# Nanobody mutations against the putative esterase VC_A0580

The target was the putative esterase VC_A0580 from Vibrio cholerae serotype O1.

Target sequence: MSIWNKPISLEILNATSKNTLIEHLNIIYTEVTENSISATMPVCHFTHQPLGMLHGGASVVLAETLGSVAANFSVGEDAYCVGLDINANHVRAMREGLVTGTAVPLHIGVSTQVWQIEIKDEQGRLVCISRLTVAVKRSRPNQAKPVAEV

Starting nanobody, numbered sequentially along the chain: EVQLVESGGGLVQPGGSLTLSCAASGFTFSLNNMAWYRQAPGKKRELVAYIDSGGSTVYMDSVKGRFTISRDNAKNSVYLQMNSLRAEDTAVYYCAKLSLVTGGGRVSVYFYWGQGTLVTVSS

Predicted complex (target, then binder):
Amino acid sequence: MSIWNKPISLEILNATSKNTLIEHLNIIYTEVTENSISATMPVCHFTHQPLGMLHGGASVVLAETLGSVAANFSVGEDAYCVGLDINANHVRAMREGLVTGTAVPLHIGVSTQVWQIEIKDEQGRLVCISRLTVAVKRSRPNQAKPVAEV
Amino acid sequence: EVQLVESGGGLVQPGGSLTLSCAASGFTFSLNNMAWYRQAPGKKRELVAYIDSGGSTVYMDSVKGRFTISRDNAKNSVYLQMNSLRAEDTAVYYCAKLSLVTGGGRVSVYFYWGQGTLVTVSS
């Protein structure tokens, strides 16, 4: 059984990344399963830290992106999720290539969710592990304004 | 409030054509991304076509080359031209506005849906 309560697809996820930090880091969603979302991010000059290795913060952007999208597609149209906390452990340095992050749920509660994001190199070795905690809010923000109506 | 009103659905023979329209109000249409979704009986609602505010488009594989999404910002409308229709295209078609709400590293995704218009492709 799918955990998704909104229509999720790779096409819409990648299309909505345009003109955002996600596009800027060339994060590309590659897989949606019944209970996970995966995306890749290159390890190259725009994701490097000053010594030429994958920036730990870039890994956190990938993790936050995956966890936030997953959480928001896991709730129905009467709810939304807001991030409360993210943590990360950086366990392998990388200089080049591609990392793949995968978000899976650890807890999908009525008021709180916890998502685990594992980021791995091309050989499947762990690079970073993160947990994202979100709060579930009930009710669509009816004051969310389209830009031109302000 | 966001309102989306679809029209143009109906009964059509296989190989035929149909144009769906969606009139939008309650938001600045020209700055917003729009999509068509469809739902066949017993199936999940699925993306058909997407168009961003700049006119870039994305299609599901099974409709590429047959369907064209377009927008008219002067009329606050989005369209779906459906050609070479097949029995498997039978579904209720929904106009959608996808909104991303962000704040302080938070992302919220909302779908605003129209009421739908039925397309029946009779073999």

All structures and outcomes described here were computed, not measured in the laboratory.

## Val107Ser

Val107, in the binder's CDR3, lay against target Ser68 and hydrogen-bonded through its backbone to target Asn72. The binder with Val107Ser was predicted to outbind the starting design and became the incumbent.

The binder shifted, keeping the bond to Asn72 but giving up the packing against Ser68. A small polar side chain probably suited these polar neighbours better than a branched hydrocarbon did.

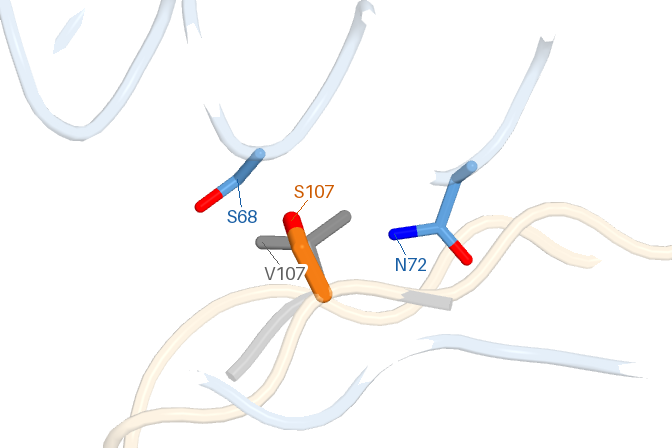
Val107Ser, with the old side chain in gray, the new one in orange, and target Ser68 and Asn72 in blue. Here and below, any dashes link polar atoms that lie close in one sampled model; a bond that most other predictions lack is treated as absent in the text.

## Arg106Pro

In the incumbent, CDR3 residue Arg106 rested against target Tyr80 and hydrogen-bonded to it. The Arg106Pro mutant's predicted binding was judged equivalent, and the incumbent stayed.

Proline found no lasting partner. The binder moved, losing the salt bridge from its Asp52 to target Lys18 and forming another from its Lys97 to target Glu149, so losses and gains may have cancelled.

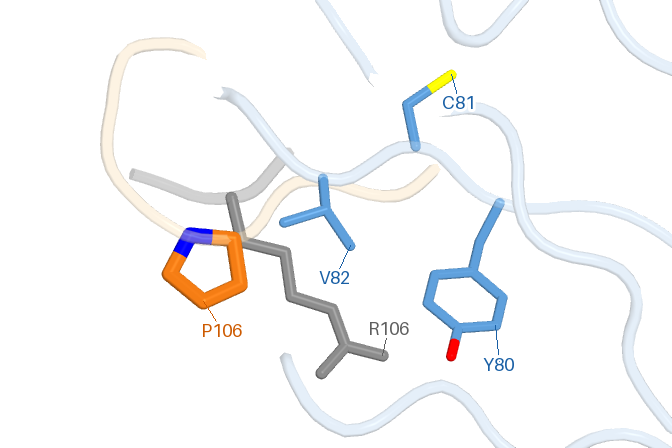
Arg106Pro, with target Tyr80, Cys81 and Val82.

## Tyr59Lys

Tyr59, in the binder's CDR2, only grazed target Glu11. According to the prediction, Tyr59Lys made the binder no better or worse at holding the target, and it was not kept.

Although opposite in charge to Glu11, the lysine made no steady contact in the shifted complex. The position seemed too peripheral to offer a useful ion pair.

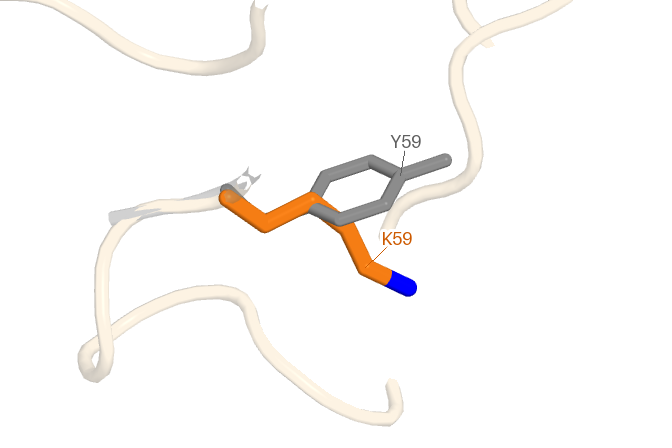
Tyr59Lys, with no target residue near enough to be drawn.

## Val58Arg

The neighbouring CDR2 residue, Val58, sat against Glu11 and Ala15 on a target helix. With Val58Arg, the binder was expected to bind far less avidly than the incumbent, so valine remained.

The mutant could not be placed reliably on the target, which left no contacts to interpret. Arginine may have been too long for a spot so close to the helix, whatever its attraction to Glu11.

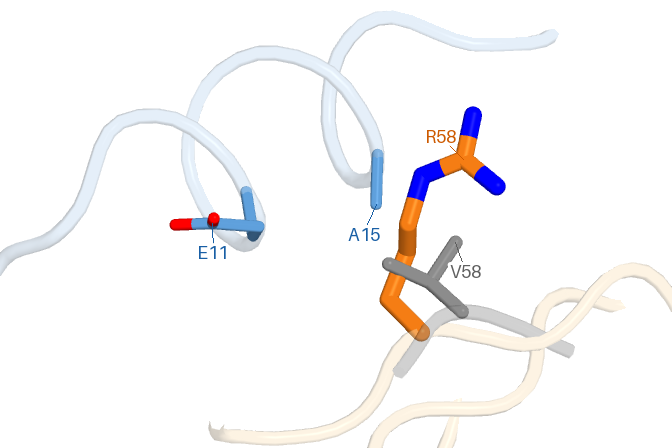
Val58Arg, with target Glu11 and Ala15.

## Tyr112Gln

Tyr112, at the end of the binder's CDR3, leaned on target Arg140. Under Tyr112Gln, the modelled interface became neither stronger nor weaker, and the incumbent stood.

Glutamine hydrogen-bonded to the backbone of target Lys145 as the binder repositioned. The target's C-terminal tail appeared to offer alternative contacts of similar worth.

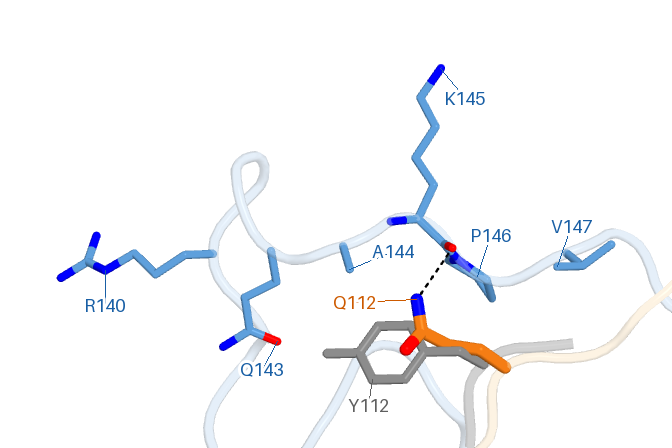
Tyr112Gln, with target Arg140 and the stretch from Gln143 to Val147.

## Phe111Ile

Phe111 of CDR3 nestled among target Lys6, Pro7 and Phe73, with its backbone hydrogen-bonded to target Glu77. Judged against the incumbent, the Phe111Ile mutant's predicted hold was far looser, and it was discarded.

Isoleucine merely brushed Pro7 and Glu77, while binder Tyr50 and Leu100 came away from target Thr16. Hydrophobicity alone was apparently insufficient: the site seemed to need the reach and flat face of the ring.

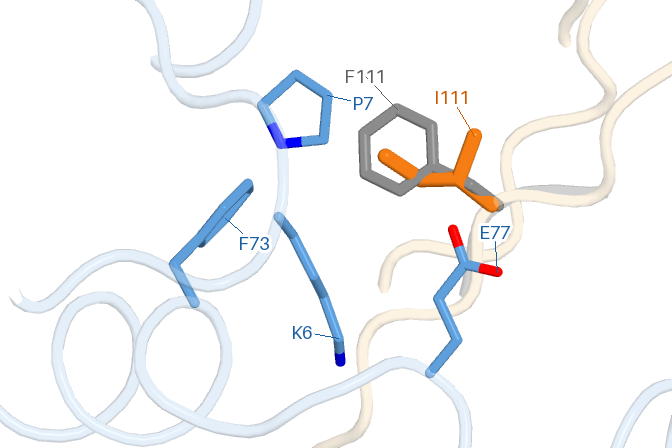
Phe111Ile, with target Lys6, Pro7, Phe73 and Glu77.

## Arg106Ile

Arg106Ile replaced the CDR3 arginine that lay against and hydrogen-bonded to target Tyr80. The binder with this mutation matched the incumbent in predicted binding and did not displace it.

Isoleucine made only glancing contact with target Cys81, Pro146 and Ala148. Next door, binder Ser107 gained hydrogen bonds to target Asn72 and the Cys81 backbone, which perhaps compensated for the loss at Tyr80.

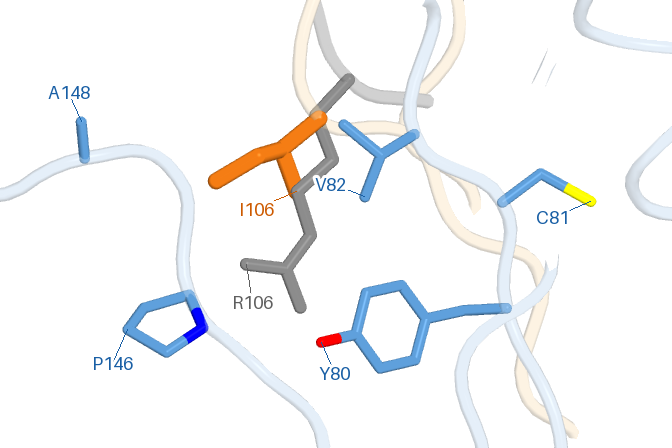
Arg106Ile, with target Tyr80, Cys81, Val82, Pro146 and Ala148.

## Thr102Val

Thr102, in the binder's CDR3, had no stable contact with the target. The Thr102Val mutant was compared with the incumbent, and its computed binding was judged better. The mutation was carried forward alongside Val107Ser.

Valine settled against Ser68 and Val69 on a target helix. Exchanging a hydroxyl for a methyl preserved the shape while probably making burial easier. Binder Ser107 also gained hydrogen bonds to target Asn72 and the Cys81 backbone, although binder Tyr110 and Tyr112 left target Arg140.

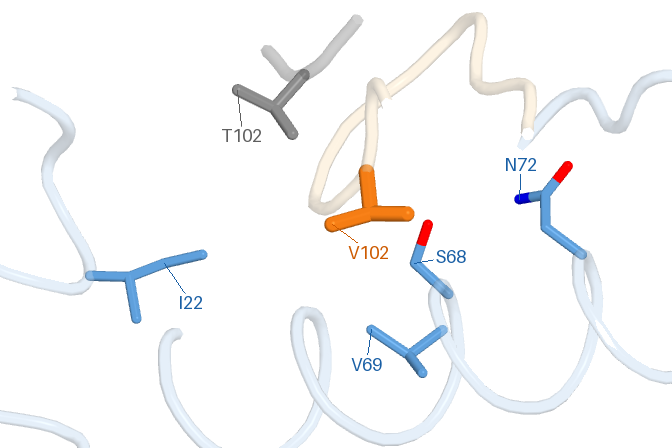
Thr102Val, with target Ile22, Ser68, Val69 and Asn72.

## Ser56Gly

Ser56 of CDR2 formed a hydrogen bond with target Lys18. By the prediction, Ser56Gly left the binder about as good at holding the target as the incumbent, which was retained.

Glycine had no persistent contact. The lost bond may have been worth little, as is common where water competes for polar groups, or new contacts with the target's tail may have offset it.

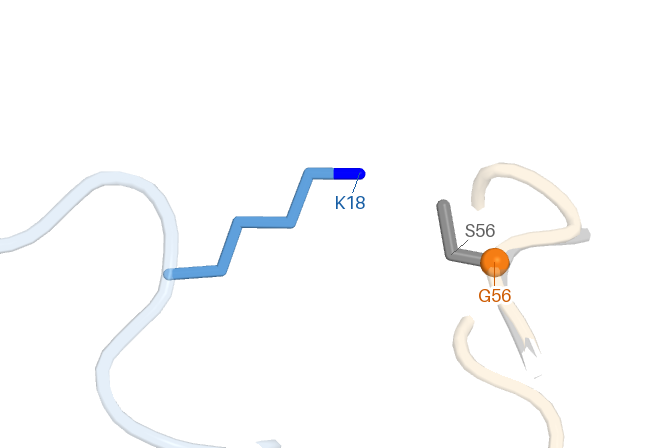
Ser56Gly, with target Lys18.

## Tyr50Asn

Tyr50, in the binder's CDR2, spanned Ile12, Ala15 and Thr16 on one face of a target helix. With Tyr50Asn, the binder was predicted to bind far less avidly than the incumbent, and the mutation was dropped.

Asparagine reached only Ile12. Binder Val58 also lost target Ala15, and binder Leu100 lost target Thr16. The short polar amide probably could not cover this largely nonpolar surface as the ring had.

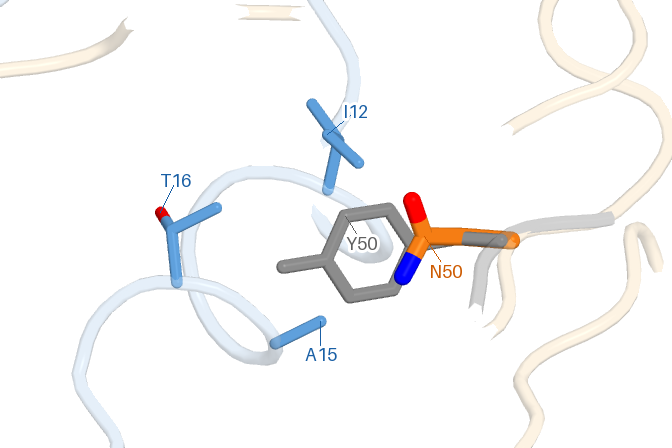
Tyr50Asn, with target Ile12, Ala15 and Thr16.

## Tyr50Gly

Tyr50Gly removed the same CDR2 side chain from its place over target Ile12, Ala15 and Thr16. Under this mutation, the computed interface became much weaker than the incumbent's, so tyrosine stayed.

Glycine made no steady contact, the binder shifted, and its Ser107 lost hydrogen bonds to target Ser68 and Asn72. Together with the asparagine mutant, this suggested that the large ring both covered the helix and helped seat the rest of the binder.

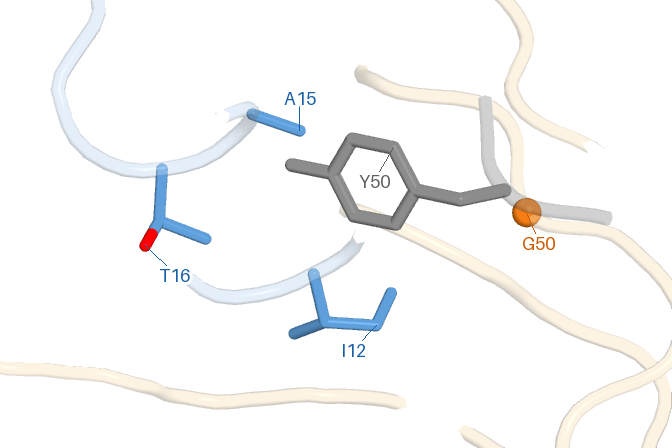
Tyr50Gly, with target Ile12, Ala15 and Thr16.

## Arg106Leu

In the incumbent, now carrying Val102, CDR3 residue Arg106 still lay against target Tyr80. Set against that design, the Arg106Leu mutant's modelled hold was looser, and arginine was kept.

Leucine scarcely reached target Val147, and binder Val102 and Ser107 both lost contact with target Ser68. Since proline and isoleucine had been tolerated earlier, the cost may have come from disturbing the loop as arranged around Val102, rather than from a strict need for arginine.

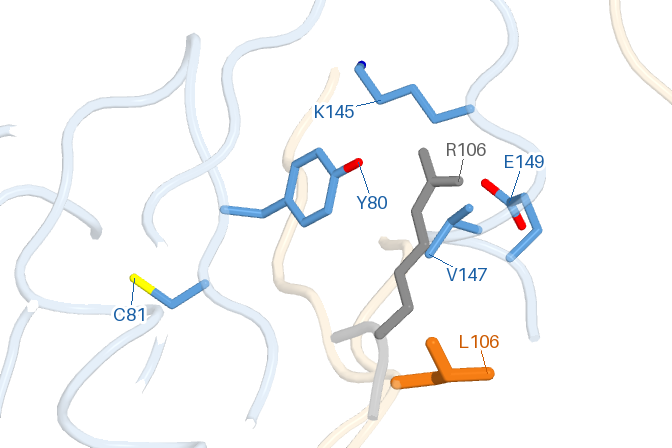
Arg106Leu, with target Tyr80, Cys81, Lys145, Val147 and Glu149.

## Tyr110Met

Tyr110 of CDR3 hydrogen-bonded to target Ser139 and touched target Ala144. The binder with Tyr110Met was predicted to match the incumbent, and the mutation was not adopted.

Methionine lay against target Tyr80 and Ser139. Its flexible chain seemed to substitute packing for the hydrogen bond, implying that neither the ring nor the hydroxyl was essential here.

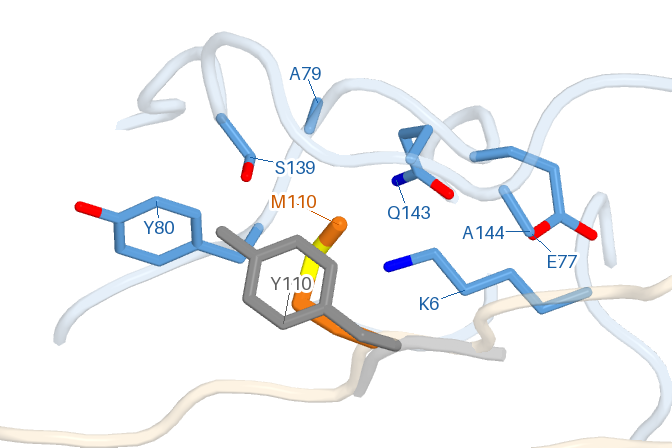
Tyr110Met, with target residues including Tyr80, Ser139 and Ala144.

## Gly103Gln

Gly103 began a run of glycines in CDR3, and its backbone hydrogen-bonded to target Ser68. When the Gly103Gln mutant was weighed against the incumbent, its predicted binding was judged far worse, and it was set aside.

Glutamine only skimmed Ser68, without the backbone bond, and the binder lost packing at target Ile12, Ala15 and Phe73. Glycine permits close approaches and backbone angles that other residues resist, and the loop probably relied on one or both.

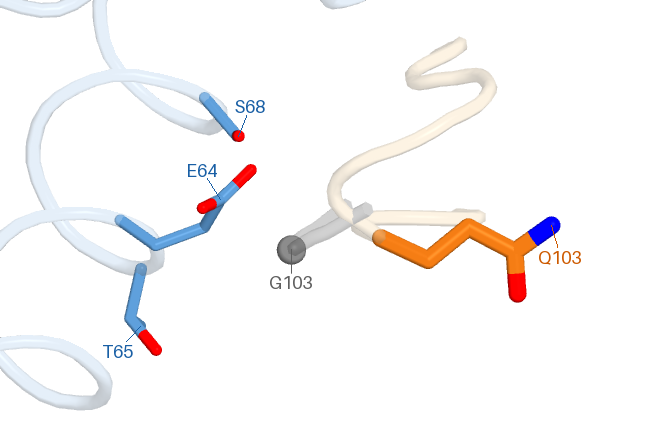
Gly103Gln, with target Glu64, Thr65 and Ser68.

## Leu100Val

Leu100, in the binder's CDR3, touched target Thr16 and Phe73. According to the prediction, Leu100Val made the binder better at holding the target, and this mutant became the incumbent.

Valine kept Thr16 and gave up Phe73, with no changes elsewhere, so the contacts did not explain the gain. One possibility was that the shorter, β-branched side chain fitted more easily or steadied the loop.

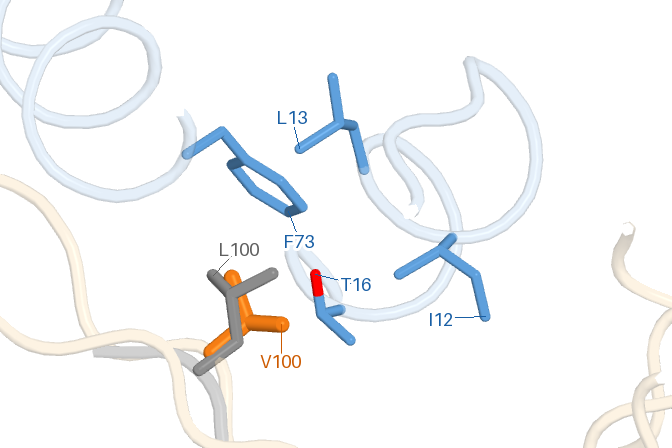
Leu100Val, with target Ile12, Leu13, Thr16 and Phe73.

## Val101Gly

Val101 of CDR3 had only a marginal contact with target Asn72. With Val101Gly, the binder was expected to bind much as before, and the incumbent was unchanged.

Glycine did not engage the target. Binder Tyr50 lost target Thr16, while the binder's N-terminus picked up contacts with the target's tail. The valine side chain itself seemed to contribute little.

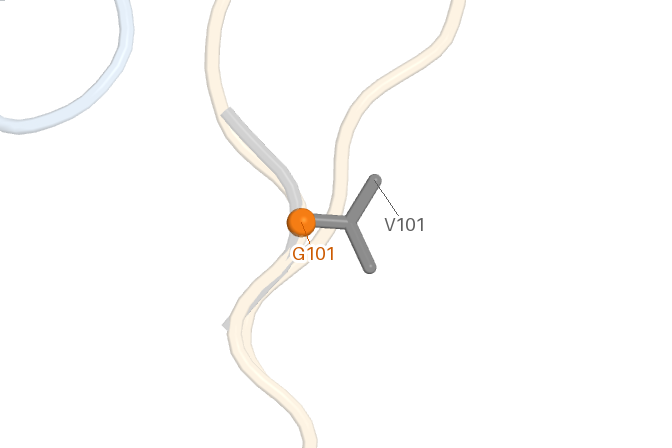
Val101Gly, with no target residue close enough to appear.

## The final design and what the target favored

The best design combined Val107Ser, Thr102Val and Leu100Val. Its predicted binding was far better than that of the starting nanobody, and its interface was modelled with confidence.

Final sequence: EVQLVESGGGLVQPGGSLTLSCAASGFTFSLNNMAWYRQAPGKKRELVAYIDSGGSTVYMDSVKGRFTISRDNAKNSVYLQMNSLRAEDTAVYYCAKLSVVVGGGRSSVYFYWGQGTLVTVSS

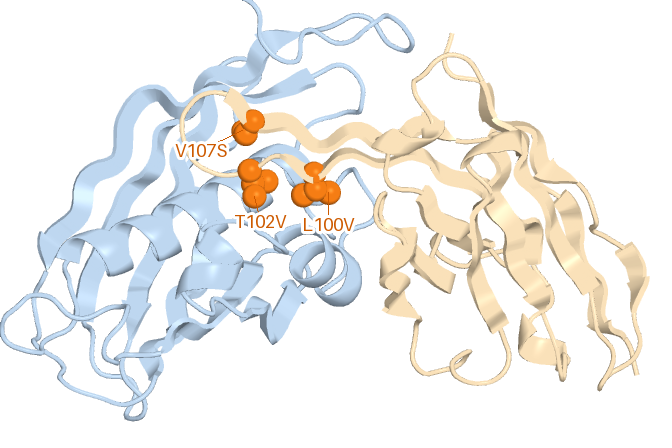
The whole final complex, with the target in pale blue, the binder in pale orange, and the side chains of binder Val100, Val102 and Ser107 as orange spheres.

The predictions favored aromatic anchors on the binder: Tyr50 across target Ile12, Ala15 and Thr16, and Phe111 among target Lys6, Pro7 and Phe73. Around these they favored compact nonpolar side chains, with binder Val58 against target Glu11, Val100 against target Thr16, and Val102 against target Ser68 and Val69. In CDR3 they also favored glycine at 103, whose backbone bonded to target Ser68, and a small polar serine at 107, which bonded to target Ser68, Asn72 and the backbone of Cys81.

The changes to avoid, by these predictions, were replacing either ring with a smaller side chain, putting a long charged residue at binder position 58, and adding bulk at 103. Leucine at 106 was also unfavorable in the design carrying Val102. The mutations tried at binder positions 56, 59, 101, 110 and 112 made little difference, and new contacts with the target's C-terminal tail were no reliable sign of better predicted binding.